# A minibinder at the strand edge of RB2150_06753

Let us begin with a glutamate, reaching from a helix toward the open edge of a β-strand. It belonged to our target, the UPF0145 protein RB2150_06753 from Pseudomonadota, and a 76-residue minibinder laid its own fourth strand along that edge.

The target sequence: MRLKTEGKTESSHELITRRRQAEQERQTGIDAILLTTETAPNLNITERIEIVTAECAFGMNIFKDLFAGVRDIVGGRSEAVQQTMRDSRKTALYELKKEAYEVGANAVVGVDLDYVELSKAGSMVMLVASGTAVRIEEIKDDPKA

The starting binder: QDPRFELVRVTLDNGKTVEILVDKDRAEFKVVAPDPDVYAVQQFVSRSARRPPRRILIVTYRDNNGEIRRVTVDLN

In silico complex, binder last:
Amino acid sequence: MRLKTEGKTESSHELITRRRQAEQERQTGIDAILLTTETAPNLNITERIEIVTAECAFGMNIFKDLFAGVRDIVGGRSEAVQQTMRDSRKTALYELKKEAYEVGANAVVGVDLDYVELSKAGSMVMLVASGTAVRIEEIKDDPKA
Amino acid sequence: QDPRFELVRVTLDNGKTVEILVDKDRAEFKVVAPDPDVYAVQQFVSRSARRPPRRILIVTYRDNNGEIRRVTVDLN
């Protein structure tokens, strides 16, 4: 096969468009990864691939405000801390999906989200997301009578 | 100079540069000179048995317009 379709059918715009389409497909695949906390879900698991994790270490500013029982919730700093904590869980779960996608999974079961105090004097906290990357398939039932 | 750490410099769009000492082995870091406009630094490490770990930093900061911004840095 020729390296390209004789150069007659592909422009720089077509290459850029194809690259964008491939990136969109990857993003769609990652977003479609099913996450469940159930360790024995009612799913048709056809392959158990491996354990995947995503860890987040928190910086001093956000760590201090979080565990000091933030009292100034009307200040912009306090709101930024709360938003960052919400976004951290979402990011950790998204990174878990990305890892699962890269190993060929379409689902992660037994998902756990945990906060782990680091052994160094407890001045830093780690958020850990983990689960088992699997493949699932739809179970085909007979049509209703 | 600590062989455990790697110095990462992150240039923000408020004109400041944040220097972060990132542990090569763990999801651990130190911000060299804290800045009141830098609200959070997060290091994410994701792992599977089949691939090298993916490492990123996310820096949350207040820009010159008072808006909260985030910059993501790939550490790999």

Every structure and outcome here was computed rather than measured, by comparing predicted interfaces. That glutamate was the target's E99, and each mutant was built on, and judged against, the best design so far, which I will call the reference.

## The end of strand 4 and its surroundings

R50F replaced a binder loop arginine that lay against the target's E50 and formed a salt bridge with it. This mutant was predicted to bind less tightly than the reference. It could not be placed reliably on the target, which left the cause open.

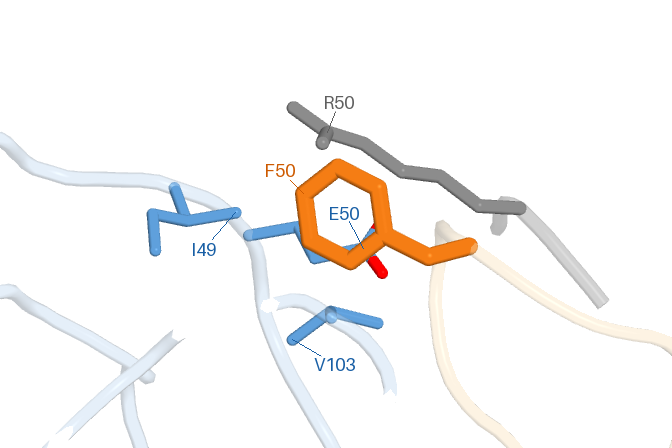
R50F overlaid on the earlier pose, with the old side chain gray, the new one orange, and target residues I49, E50 and V103 blue. In every panel, a dashed line is a polar contact in that particular model; the description keeps to bonds found in a majority of the models.

R50Y exchanged the same arginine, the partner of target E50, for tyrosine. Carrying it, the binder was expected to attach about as firmly as before. The tyrosine found no lasting partner, while binder F29 gained contact with target M124. Apparently the salt bridge was dispensable, so its loss alone could hardly explain the phenylalanine result.

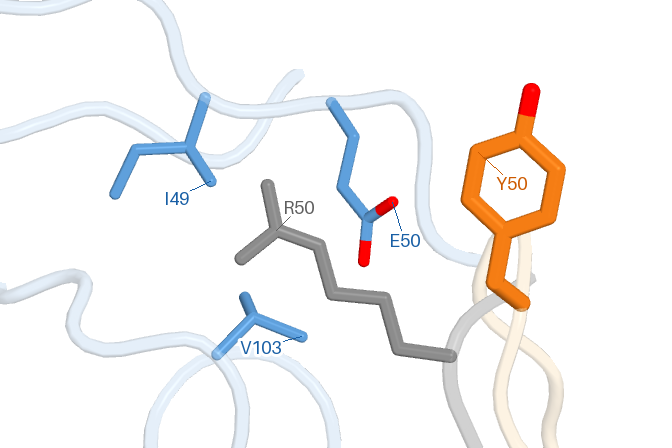
R50Y with target residues I49, E50 and V103.

S46D changed a strand 4 serine that touched target A54 and hydrogen-bonded to E99. Between mutant and reference, the predicted advantage went to the reference. No trustworthy pose emerged, but an aspartate here would probably have faced the glutamate's like charge.

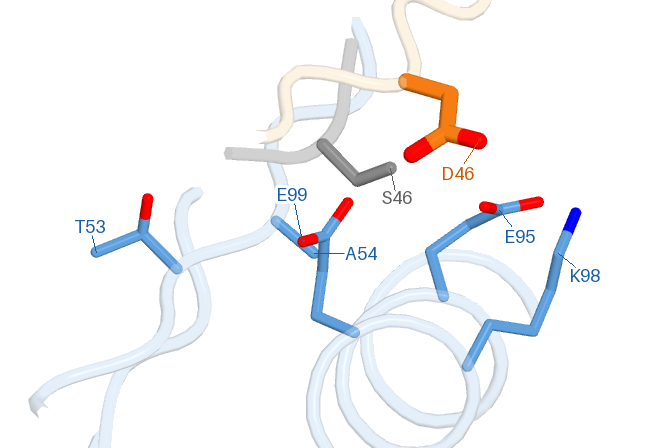
S46D with target residues including A54, E95 and E99.

A49G/I56K altered a loop alanine whose backbone hydrogen-bonded to target E50, and a strand 5 isoleucine that grazed target E95. With both, the binder appeared in the prediction to bind more tightly, and it became the reference. K56 rested on E95 and formed a salt bridge, while G49 only brushed target E50 and I51. Binder A27 gained contact with target E55, and binder R47 and R50 lost their salt bridges. The new charge pair or a more flexible loop may have helped, but neither mutation was tried alone.

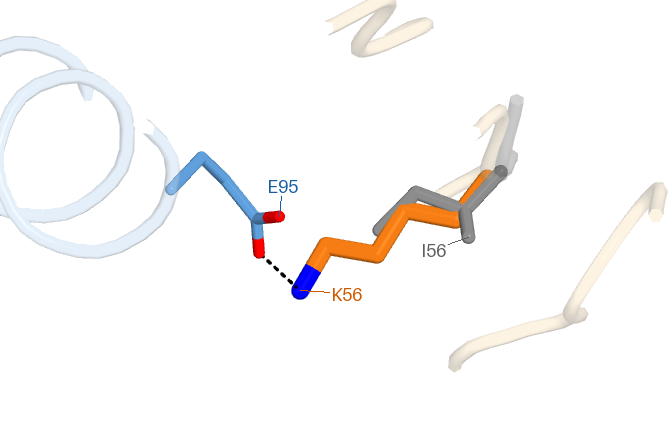
I56K with target residue E95.

## The face toward the helix

F44Y/S46H changed two strand 4 residues: the phenylalanine nestled against target C56, T91 and A92, and the serine beside target A54 and E99. The computed verdict was greatly reduced binding, with no dependable pose. Both replacements were larger, so crowding was plausible at either position.

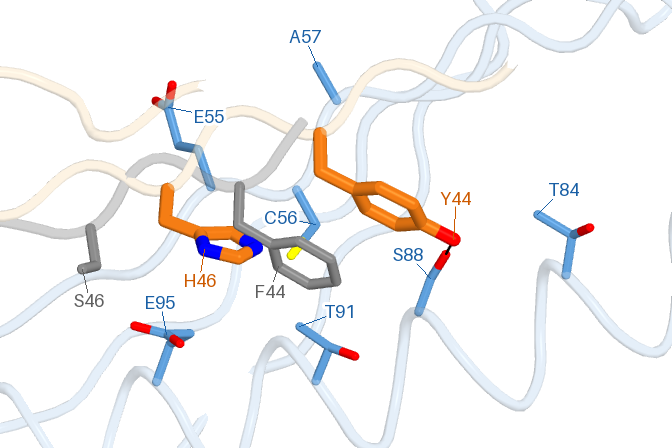
F44Y/S46H with target residues including C56, S88, T91 and E95.

S48T added a methyl group to another strand 4 serine hydrogen-bonded to target E99. It was worth a look, because it improved predicted binding, and it was carried forward. Threonine bonded to E99 through side chain and backbone, and also leaned on target E50, V52 and V103. Elsewhere, binder A27 met target A57, and binder R54 stopped resting on E99. The methyl probably filled a small nonpolar space while the hydroxyl kept its partner.

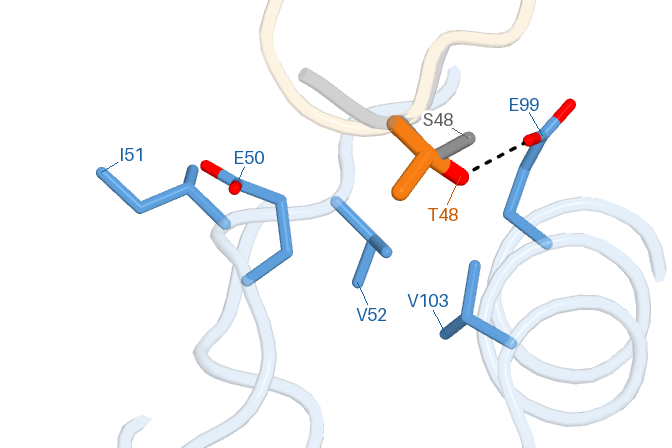
S48T with target residues E50, I51, V52, E99 and V103.

## The paired strands and the sheet behind them

V41N replaced a strand 4 valine whose backbone paired with target G59. This mutant was modelled as binding far less tightly than the reference, and its position on the target was uncertain. Valine favors β-strands much more than asparagine does, so the pairing strand may have been destabilized.

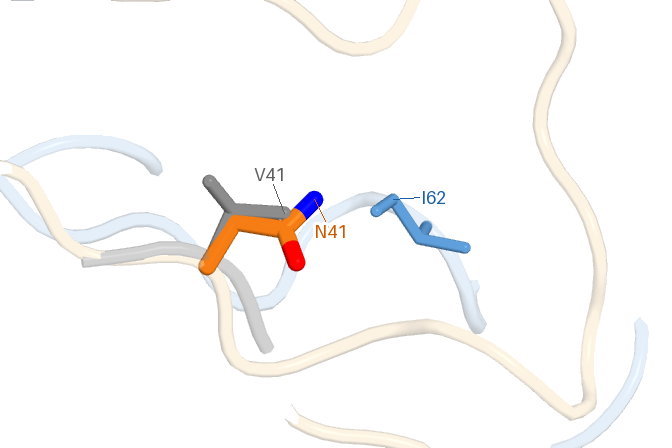
V41N overlaid on the earlier pose, with target residue I62.

Q43Y changed a glutamine further along that strand, paired through its backbone with target A57. Carrying the tyrosine, the binder was expected to attach more firmly, and this became the reference. The backbone bond persisted, no new contact appeared, and binder K56 lost its close packing against target E95. The contacts did not explain the gain, though a large, strand-favoring side chain might have steadied the sheet.

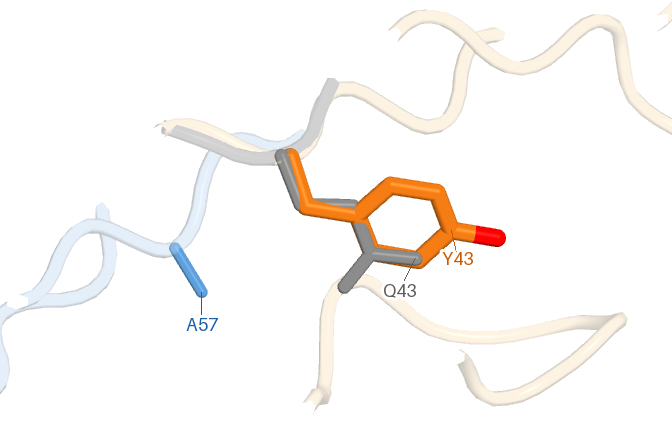
Q43Y with target residue A57.

K16N took us to binder strand 2, where the lysine made no consistent contact with the target. Mutant against reference, the predicted advantage lay heavily with the reference. No reliable complex emerged, and the interface offered no explanation; an effect on the binder's own fold was only a possibility.

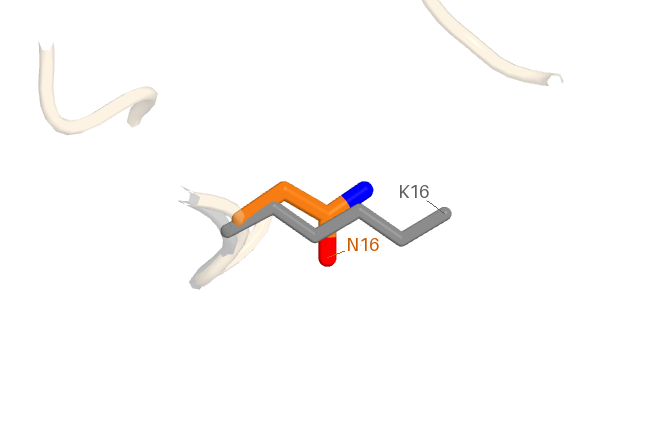
K16N overlaid on the earlier pose, with no target residue near enough to draw.

V41N came up again, now alongside Y43, replacing the valine still paired with target G59. With it, the modelled binder appeared to bind far less tightly. This time there was a pose to inspect: N41 had lost the backbone bond and merely skimmed G59. Binder Q42 lost its hydrogen bond to target D87, and T48 its packing against target E50 and V52, suggesting a disturbance along the whole strand.

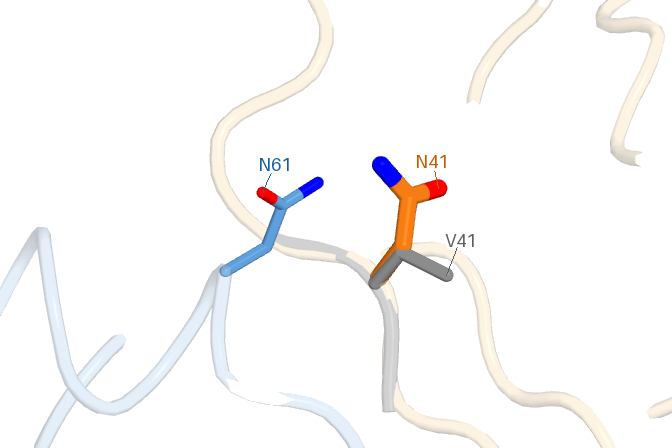
V41N with target residue N61, the old binder overlaid on the new pose.

Y43S removed the ring from the binder residue paired with target A57. The predicted verdict was sharply reduced binding, without a credible pose. Serine could in principle have made the same backbone bond, so the side chain presumably mattered by supporting the strand.

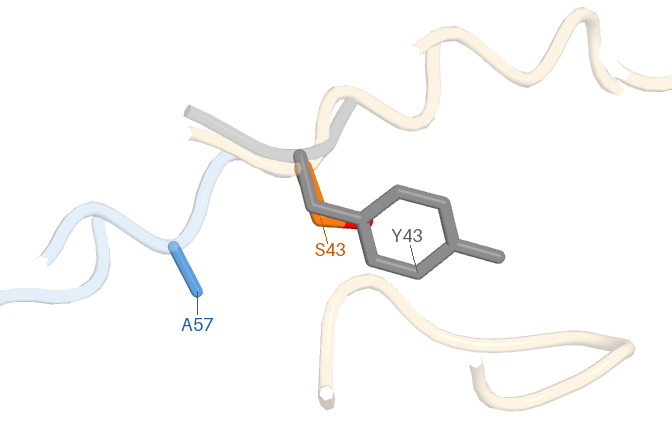
Y43S overlaid on the earlier pose, with target residue A57.

Y43I/I58N changed that same partner of target A57, together with a strand 5 isoleucine that lightly touched target T91. The pair deserved a look, because it severely impaired computed binding. The binder found no convincing placement. Isoleucine suits strands, so losing the ring or making binder position 58 polar seemed likelier causes, but the two could not be separated.

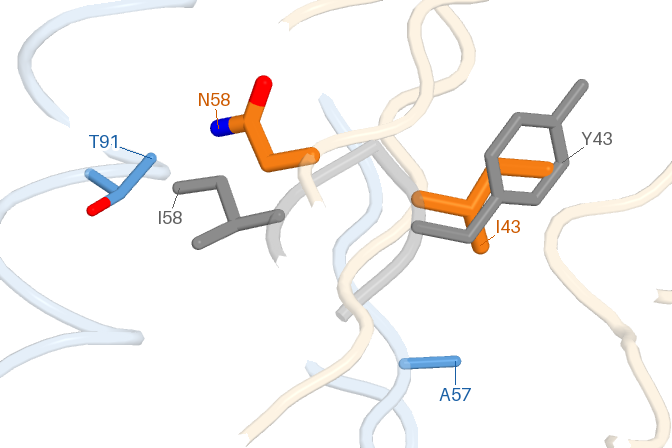
Y43I/I58N with target residues A57 and T91.

## Along the target's edge strand

F29L shrank a strand 3 phenylalanine that lay across target A57, F58 and M124. This mutant was predicted to bind much less tightly than the reference. Its pose was unresolved, but leucine probably covered that nonpolar patch less well than a broad, flat ring.

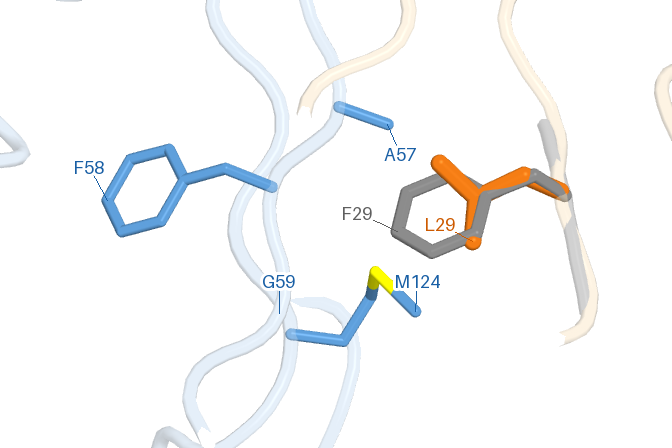
F29L overlaid on the earlier pose, with target residues A57, F58, G59 and M124.

V41E put a charge in place of the valine paired with target G59. Carrying it, the binder was expected to attach less firmly. That backbone bond survived, but further along, binder T48 lost a hydrogen bond to target E99, and binder G49 lost its backbone pairing with target I51. Like asparagine, glutamate may have held the strand in shape less well than valine, though the penalty was milder.

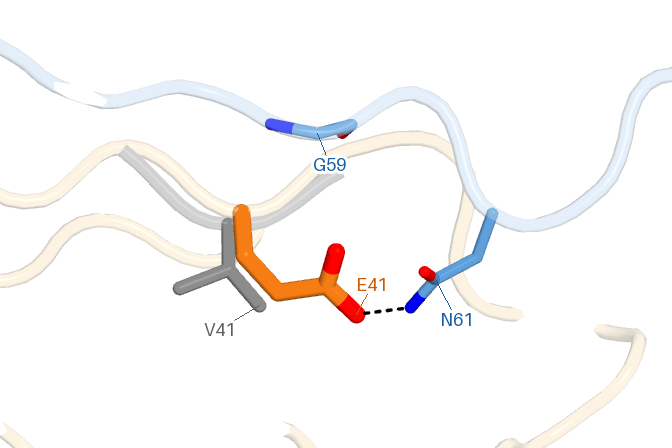
V41E with target residues G59 and N61.

A27L/S46L enlarged a loop alanine that touched target E55 and C56, with a backbone hydrogen bond to E55, and the serine that touched target A54 and bonded to E99. Set against this mutant, the reference had a large predicted advantage. No clear pose was obtained. Either leucine might have been too bulky, and the one at position 46 also removed a hydrogen-bonding hydroxyl.

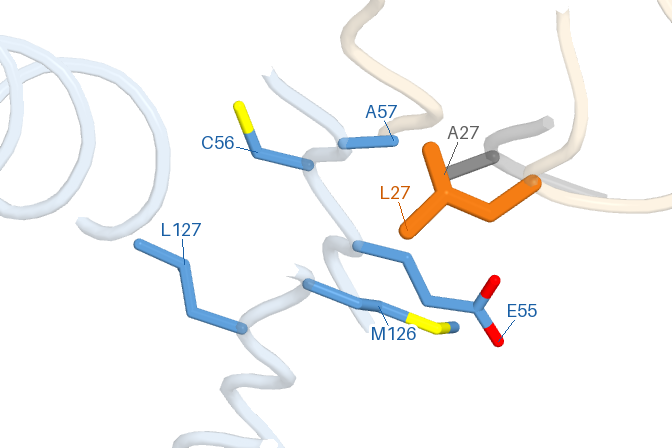
A27L overlaid on the earlier pose, with target residues including E55, C56, A57 and M126.

F29L/G49A changed the phenylalanine over target A57, F58 and M124, and the loop glycine paired with target I51. With these mutations, the binder appeared by computation to bind far less tightly, and it could not be placed with confidence. F29L alone had already caused a large loss, so the effect of restoring alanine remained unknown.

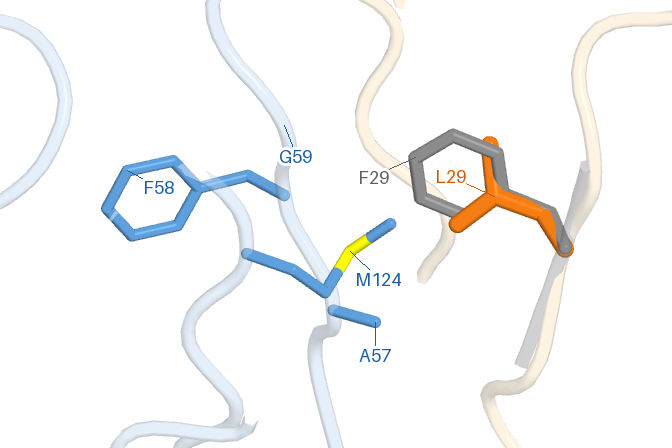
F29L overlaid on the earlier pose, with target residues A57, F58, G59 and M124.

## The interface as a whole

The best design carried Q43Y/S48T/A49G/I56K. It was predicted to bind far better than the starting binder, with a confidently modelled interface.

Its sequence: QDPRFELVRVTLDNGKTVEILVDKDRAEFKVVAPDPDVYAVQYFVSRTGRRPPRRKLIVTYRDNNGEIRRVTVDLN

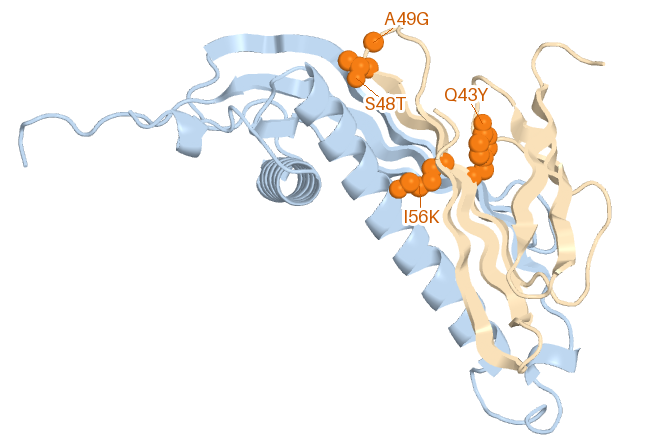
The final complex, with the target pale blue, the binder pale orange, and side chains that differ from the start as orange spheres.

So what did this target want? The predictions favored a binder that extended its sheet, with binder positions 39, 41, 43, 45, 47 and 49 pairing through the backbone with target N61, G59, A57, E55, T53 and I51. Side chains mattered even there: valine was preferred at 41 and tyrosine at 43. They also favored phenylalanine at binder position 29, over the nonpolar patch around target F58.

Toward the helix, the favored design offered target E99 small hydroxyl side chains, serine at 46 and threonine at 48. It also had phenylalanine at 44, alanine at 27, glycine at 49 and a lysine at 56 facing target E95, although those positions were changed only in pairs.

The predictions argued against asparagine or glutamate at binder position 41, serine at 43, leucine at 29, and an acid, or possibly bulk, at 46. For reasons the contacts did not reveal, they also disfavored phenylalanine at 50 and asparagine at 16.